Side-chain swaps in a minibinder against ROT1

A binder at this site on the Agaricomycetes protein ROT1 faces a mixed chemical problem. The target's strands and loops set aliphatic and aromatic side chains among hydroxyls, amides and acids. Covering the oily groups is generally favorable, but any polar group cut off from water along the way needs a new partner.

Target sequence: MLIFPFIALLFAASSASAQGNVEYNAAHNVTPITGTWSSGSKHVVTGPGFANPAQETFTYPKTTGVGYSFSDDGWYEIARYRFASNASEPNCIIGTVVWVHGHYELLGNGSIILTPAGDGYQQVQAPCAATSNFIQNYNYTEMFQHWQIVSDVNGGGGPKLQLFQFDGAPVAPLYLLSTEPNMLPKQVLRNVSATS

Starting minibinder, 91 residues: SLKDKIRKEKSMGRLRKFLKGLYELKKLYGEDAKEKIQEVIDVVMDRYKELNIAGVPDDDDDDEEIVEEVKEAMKEELLEEGKITEEEAQQ

How each swap affects the interaction is inferred from computer predictions of the complex, so structures and outcomes alike are computed rather than measured. Every swap is in the binder. Each step is made on the incumbent, the best design up to that point, and compared with it.

Q: What does K49F, in the binder's third helix, do to the starting design?

A: Predicted binding is far weaker. K49 forms a salt bridge with target E105 while lying against target L107 and I113, and with phenylalanine there, the binder cannot be placed reliably. Lysine probably suits this spot because it offers both a hydrocarbon stem for the oily residues and a positive tip for the acid. The start remains the incumbent.

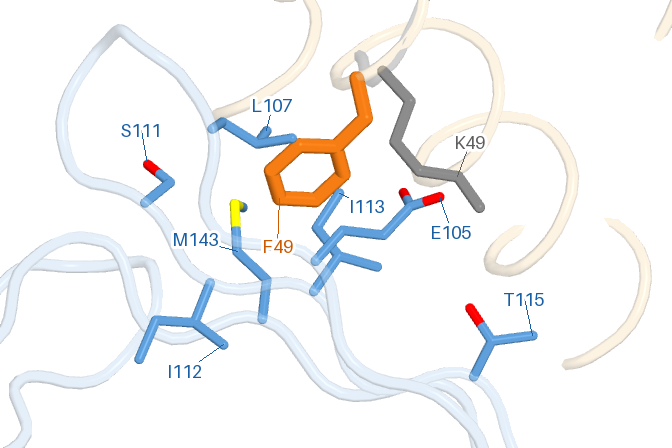
K49F is laid onto the earlier pose, with the old side chain in gray, the new one in orange and target residues, including E105, L107 and I113, in blue. Here and below, any dashes link polar atoms that lie close in one sampled model; the description keeps to bonds found in a majority of the models.

Q: How does I53K, farther along the third helix, fare?

A: The modelled interaction gets much stronger, and I53K is carried forward. Neither isoleucine nor lysine keeps in touch with the target, so the contacts do not explain the gain. An indirect effect on the binder's own structure is possible.

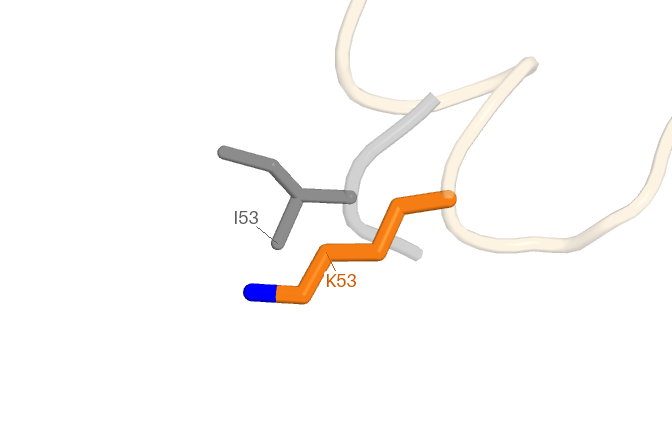
I53K is shown with no target residue near enough to draw.

Q: What follows from K20W in the second helix?

A: The predicted effect is negative, so K20 stays. The lysine rests against target F166, and tryptophan reaches both F166 and its neighbor D167. A bulky neutral ring may be a poorer match than a flexible cation for a loop that carries an acid, even though it touches more of that loop.

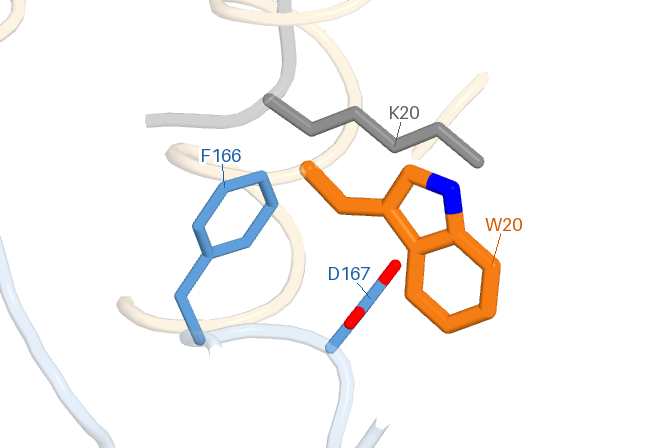
K20W appears beside target F166 and D167.

Q: What happens when R16H in the second helix is paired with D60Q in a binder loop?

A: The pair is predicted to weaken binding greatly and is dropped. R16 lies against target M143 and Q145. Histidine keeps these contacts and adds target F166, including a hydrogen bond to its backbone. Where D60 only grazes target Q145, glutamine hydrogen-bonds to it and to the F166 backbone, and meets target D167. Binder D58 also gains a bond to Q145, while binder N52 loses its bond to the backbone of target G108. Added contacts evidently need not mean a better design, and neither swap can be blamed alone.

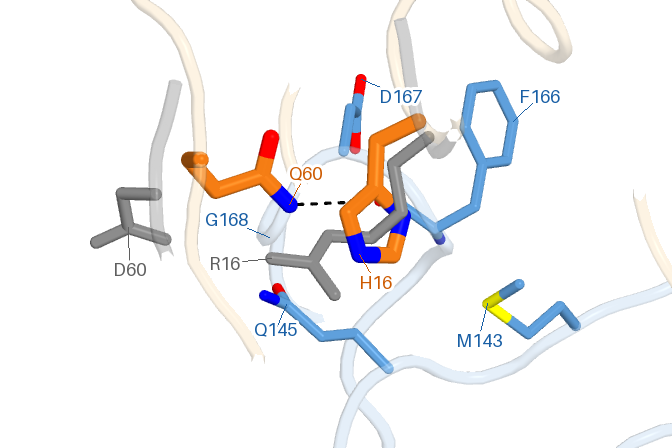
R16H and D60Q are shown with target M143, Q145, F166 and D167.

Q: How does R16T fare as a single swap?

A: The modelled interaction gets much weaker, and arginine is retained. Threonine loses target M143 and only brushes target Q145 and F166. Binder L19 also leaves M143 and binder Y48 no longer nestles against target S111, although binder Q38 picks up target Y140. A short, branched side chain seems unable to span the distance that arginine covers.

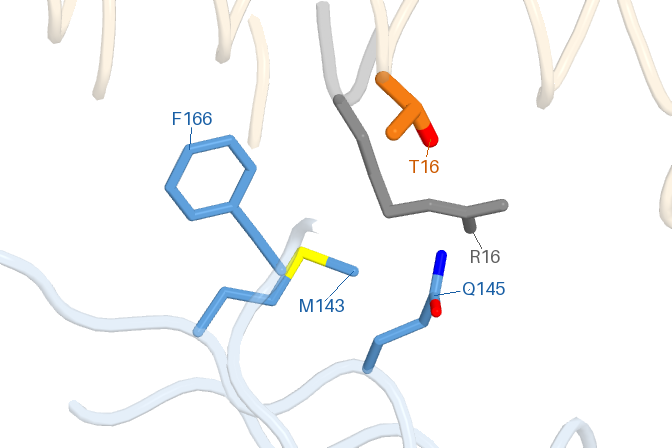
R16T is shown near target M143, Q145 and F166.

Q: What comes of combining Y23M in the second helix with D42L in the third?

A: This step is predicted to be severely damaging, and neither swap is kept. In the incumbent, Y23 leans on target F166 and hydrogen-bonds to the backbone of target T141, while D42 also bonds to T141. The variant has no dependable docked arrangement. Taking away the threonine's polar partners is a plausible cause, but the share of each swap is unknown.

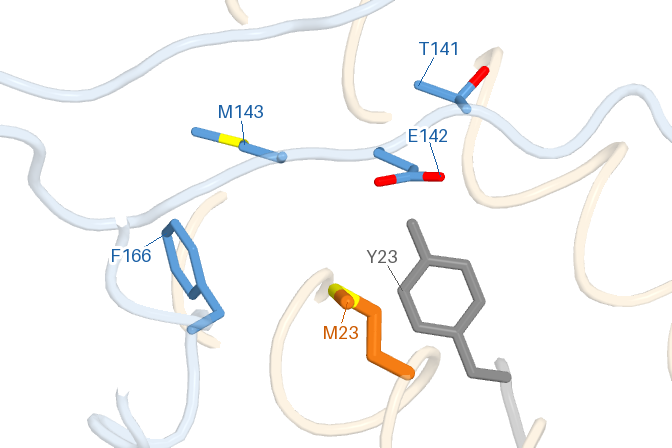
Y23M, one swap of the pair, is shown with target T141, E142, M143 and F166.

Q: What is the effect of I41S in the third helix?

A: Predicted binding is weaker, so I41 stays. Isoleucine makes only glancing contact with target T141, and serine makes no lasting contact at all. So small a change at the interface explains little; the larger, oily side chain may help to support the binder's fold.

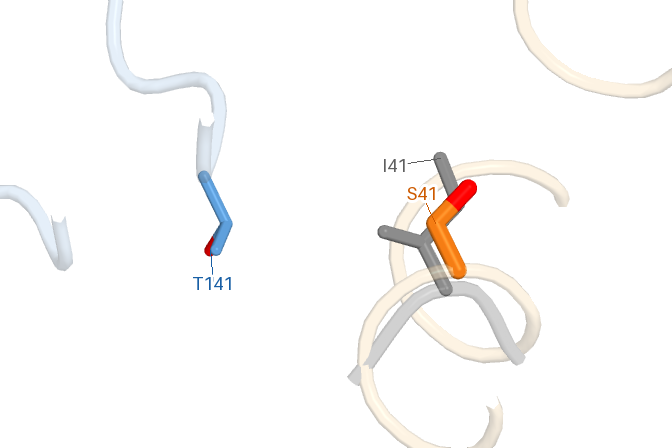
I41S appears next to target T141.

Q: Back in the second helix, what does R16F do?

A: The predicted effect is strongly negative, and the incumbent stands. Arginine's contacts with target M143 and Q145 give way to a complex too uncertain to interpret. Taken with the threonine and histidine variants, this suggests that the position needs arginine's reach and charged, hydrogen-bonding tip, which bulk alone does not replace.

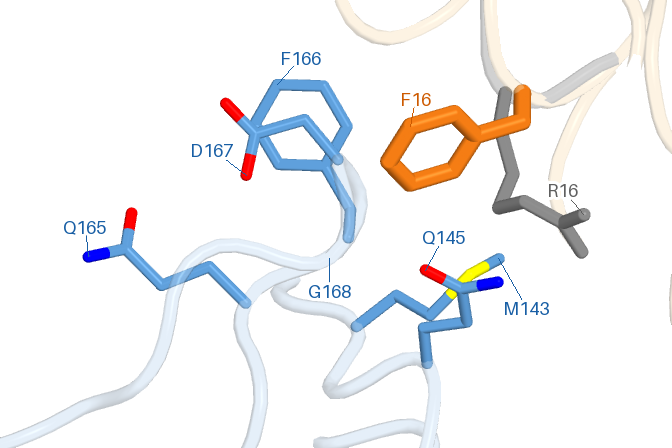
R16F is laid onto the earlier pose, near target M143, Q145, F166 and D167.

Q: How does N52W, in the third helix, compare with the incumbent?

A: It is predicted to weaken binding sharply and is set aside. N52 sits against target L107 and N109 and hydrogen-bonds to the backbone of target G108. With tryptophan, no trustworthy binding geometry emerges. A small amide can approach a loop backbone closely, whereas a large rigid ring probably crowds it.

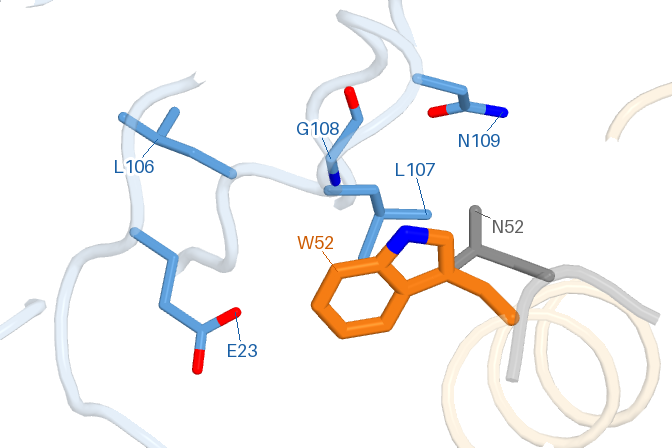
N52W is shown with target E23, L106, L107, G108 and N109.

Q: What about K49Y, which puts a hydroxyl-bearing ring on the third helix?

A: Predicted binding is far weaker, so lysine remains. As with phenylalanine, the binder's placement becomes uncertain. Tyrosine can donate a hydrogen bond, but it apparently cannot stand in for a flexible side chain that lies along target L107 and I113 and pairs its charge with target E105.

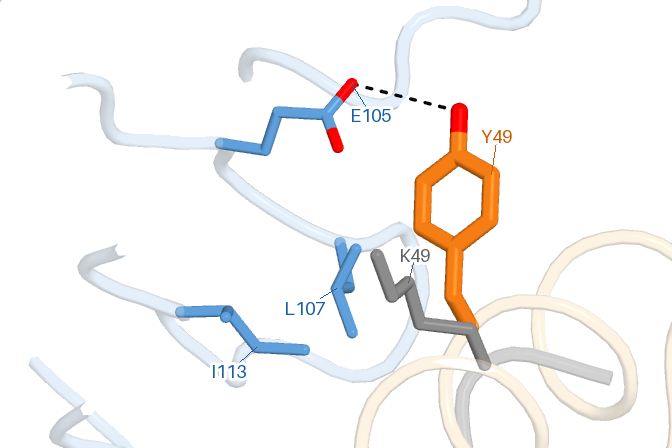
K49Y appears with target E105, L107 and I113.

Q: What results from N52Y in the same helix?

A: The swap is predicted to be highly damaging and is not kept. Asparagine fits against the target from L107 to N109, while the tyrosine variant finds no convincing position. The likely reading matches that for tryptophan: an aromatic ring is too bulky here, even with a polar group attached.

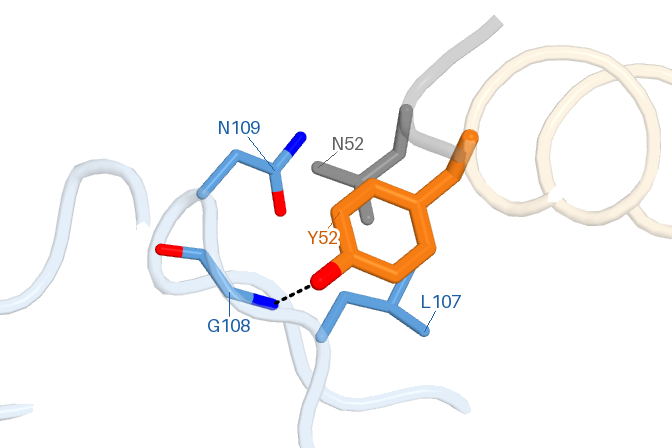
N52Y is shown beside target L107, G108 and N109.

Q: How do K27E in the second helix and E31D in the third fare together?

A: The modelled interaction gets stronger, and both swaps join I53K in the incumbent. Neither position holds a contact with the target before or after. Elsewhere, binder Q38 meets target Y140 and binder D58 settles against target N109, while binder Y23 loses its bond to the backbone of target T141. The benefit appears indirect and cannot be assigned to either swap.

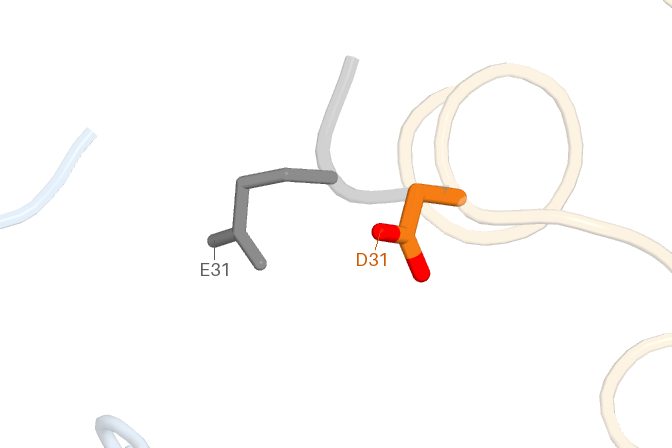
E31D, one swap of the pair, has no target residue close enough to be shown.

Q: What does M45V do in the third helix?

A: Predicted binding is much weaker, and M45 is retained. Methionine stretches across target T141, E142 and M143, whereas valine meets only target I113. Binder K49 also loses target L107, and binder D58 loses its snug fit against target N109. Being hydrophobic seems insufficient here without methionine's length and flexibility.

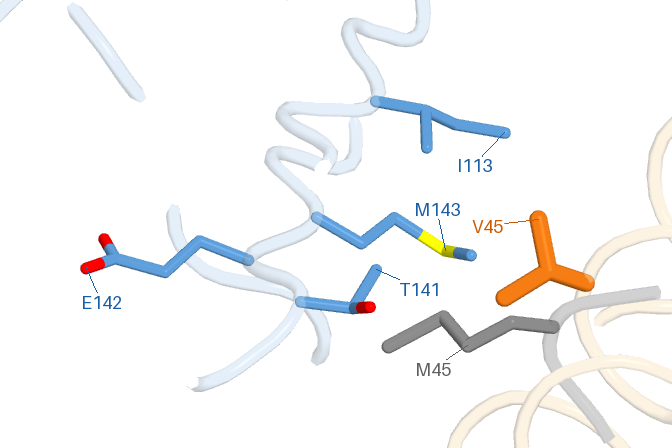
M45V is shown with target I113, T141, E142 and M143.

Q: What does N52Y do now that the incumbent carries K27E and E31D?

A: The predicted effect is again strongly negative, so asparagine stays. Here N52 touches target L107 and hydrogen-bonds to the backbone of target G108 and N109. Tyrosine once more leaves the complex unresolved, which suggests a local mismatch that the other swaps do not relieve.

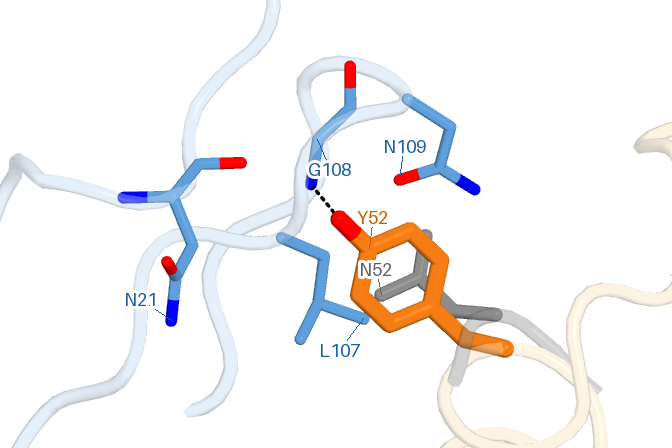
N52Y appears with target N21, L107, G108 and N109.

Q: What is the outcome of K26H in the second helix?

A: It is predicted to strengthen binding and is carried forward. Lysine only skims target Y140, but histidine rests against it, perhaps because a flat ring matches the tyrosine better. The binder also shifts: its R16 bonds to the backbone of target F166, and its Y23 meets Y140 and regains the bond to the target T141 backbone. In exchange, binder N52 loses its bond to target G108, and binder D58 leaves target N109. The gain may reflect this whole adjustment.

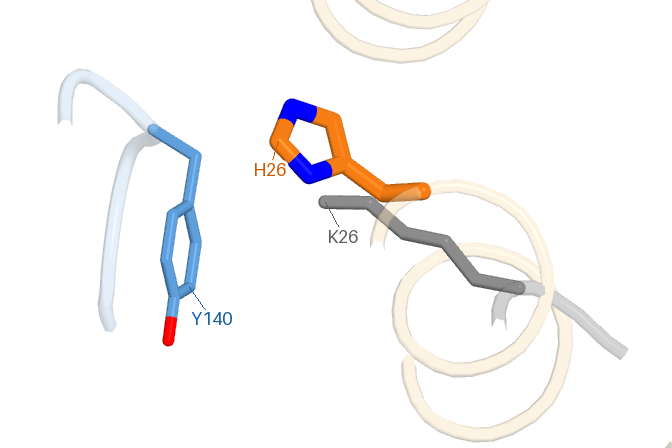
K26H is shown beside target Y140.

Q: How does N52Q, in the third helix, fare?

A: It is predicted to be tolerated, with about the same standing as the incumbent, which keeps N52. Glutamine stays against target L107 and N109 and adds target G108, but lacks asparagine's bond to the N109 backbone. That particular bond therefore seems dispensable, provided the side chain is slim and polar enough for the loop.

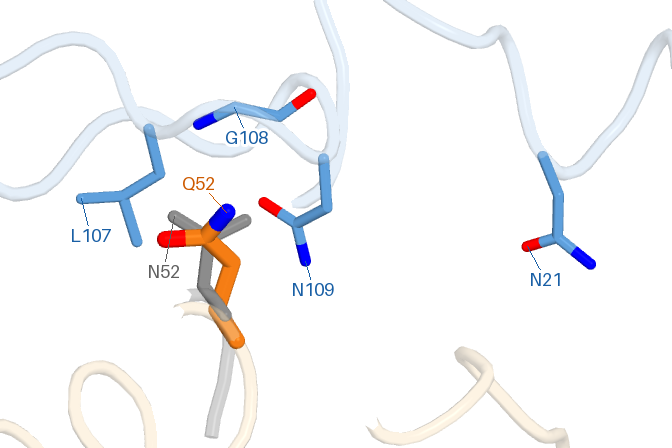
N52Q is shown with target N21, L107, G108 and N109.

Q: What happens with L19M in the second helix plus M45H in the third?

A: The modelled interaction gets far weaker, and both swaps are discarded. Binder position 19 keeps target M143 but loses F166, while position 45 keeps target I113, T141 and E142 but loses M143. The binder moves, separating its Y23 from target Y140 and breaking the bonds from its R16 and Q38 to the target backbone at F166 and T141, although its D58 regains a bond to target N109. Poorer cover of the hydrophobic patch is a plausible cause, but this step isolates neither swap.

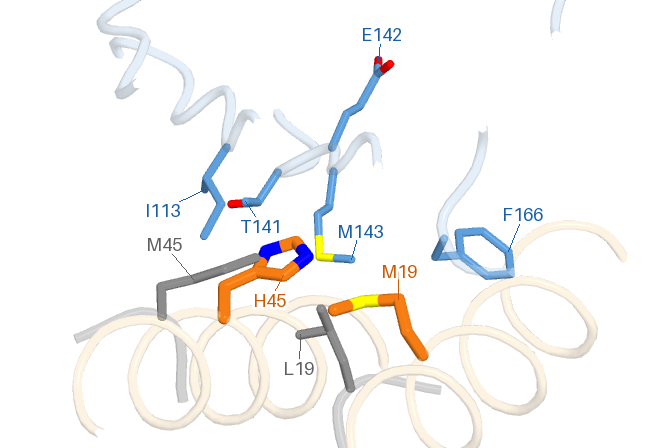
M45H and L19M appear with target I113, T141, E142, M143 and F166.

Q: What does Y23R do in the second helix?

A: Predicted binding is much weaker, so tyrosine stays. Y23 touches target Y140 and F166 and hydrogen-bonds to the backbone of target T141. Arginine keeps only F166, and binder Q38 loses its own bond to the T141 backbone. Tyrosine's combination of ring and hydroxyl probably matters, a reading that also fits the earlier pair containing Y23M.

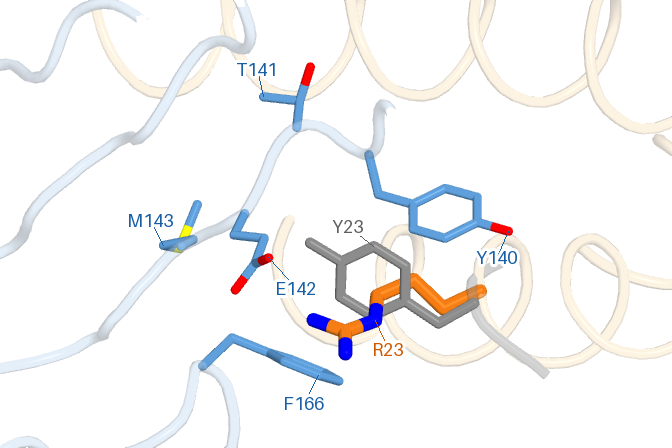
Y23R is shown with target Y140, T141, E142, M143 and F166.

The best design overall carries I53K, K27E, E31D and K26H. Its predicted binding is far stronger than that of the start, and its interface is modelled with confidence.

Final sequence: SLKDKIRKEKSMGRLRKFLKGLYELHELYGDDAKEKIQEVIDVVMDRYKELNKAGVPDDDDDDEEIVEEVKEAMKEELLEEGKITEEEAQQ

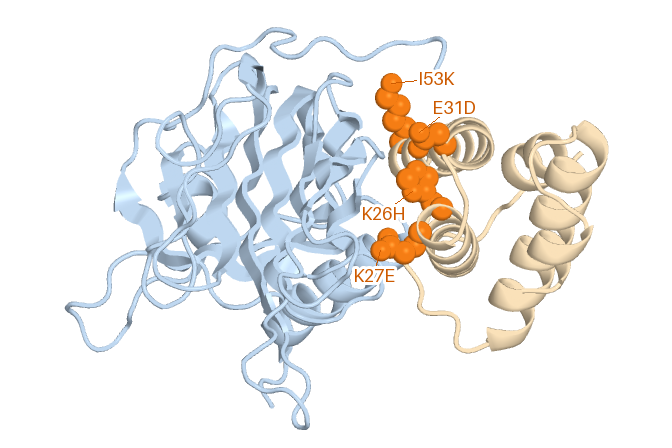
The whole final complex has the target in pale blue, the binder in pale orange and the side chains that differ from the start as orange spheres.

Against this target, the predictions favor two helices that cover hydrophobic side chains while supplying polar partners nearby. On the binder's second helix, they favor a long, charged R16 at target M143, Q145 and the F166 backbone, an aliphatic L19 at M143 and F166, and lysine over tryptophan at position 20. Rings suit the region around target Y140, where binder H26 sits and binder Y23 also bonds to the target T141 backbone.

On the third helix, the favored design places polar Q38 and D42 at target T141, a flexible M45 across target I113 and T141 to M143, and Y48 against target L107, S111 and M143, although Q38 and Y48 are never varied. The predictions also favor a positive K49 opposite target E105 and an amide, asparagine or glutamine, at binder position 52. Away from direct contact, they prefer binder K53 and the E27 and D31 pair.

The predictions argue against aromatic rings at binder positions 16, 49 and 52, short side chains at 16, 41 and 45, and arginine at 23. They tend to reward a side chain whose length, shape and polarity all match its surroundings over one that merely touches more of the target.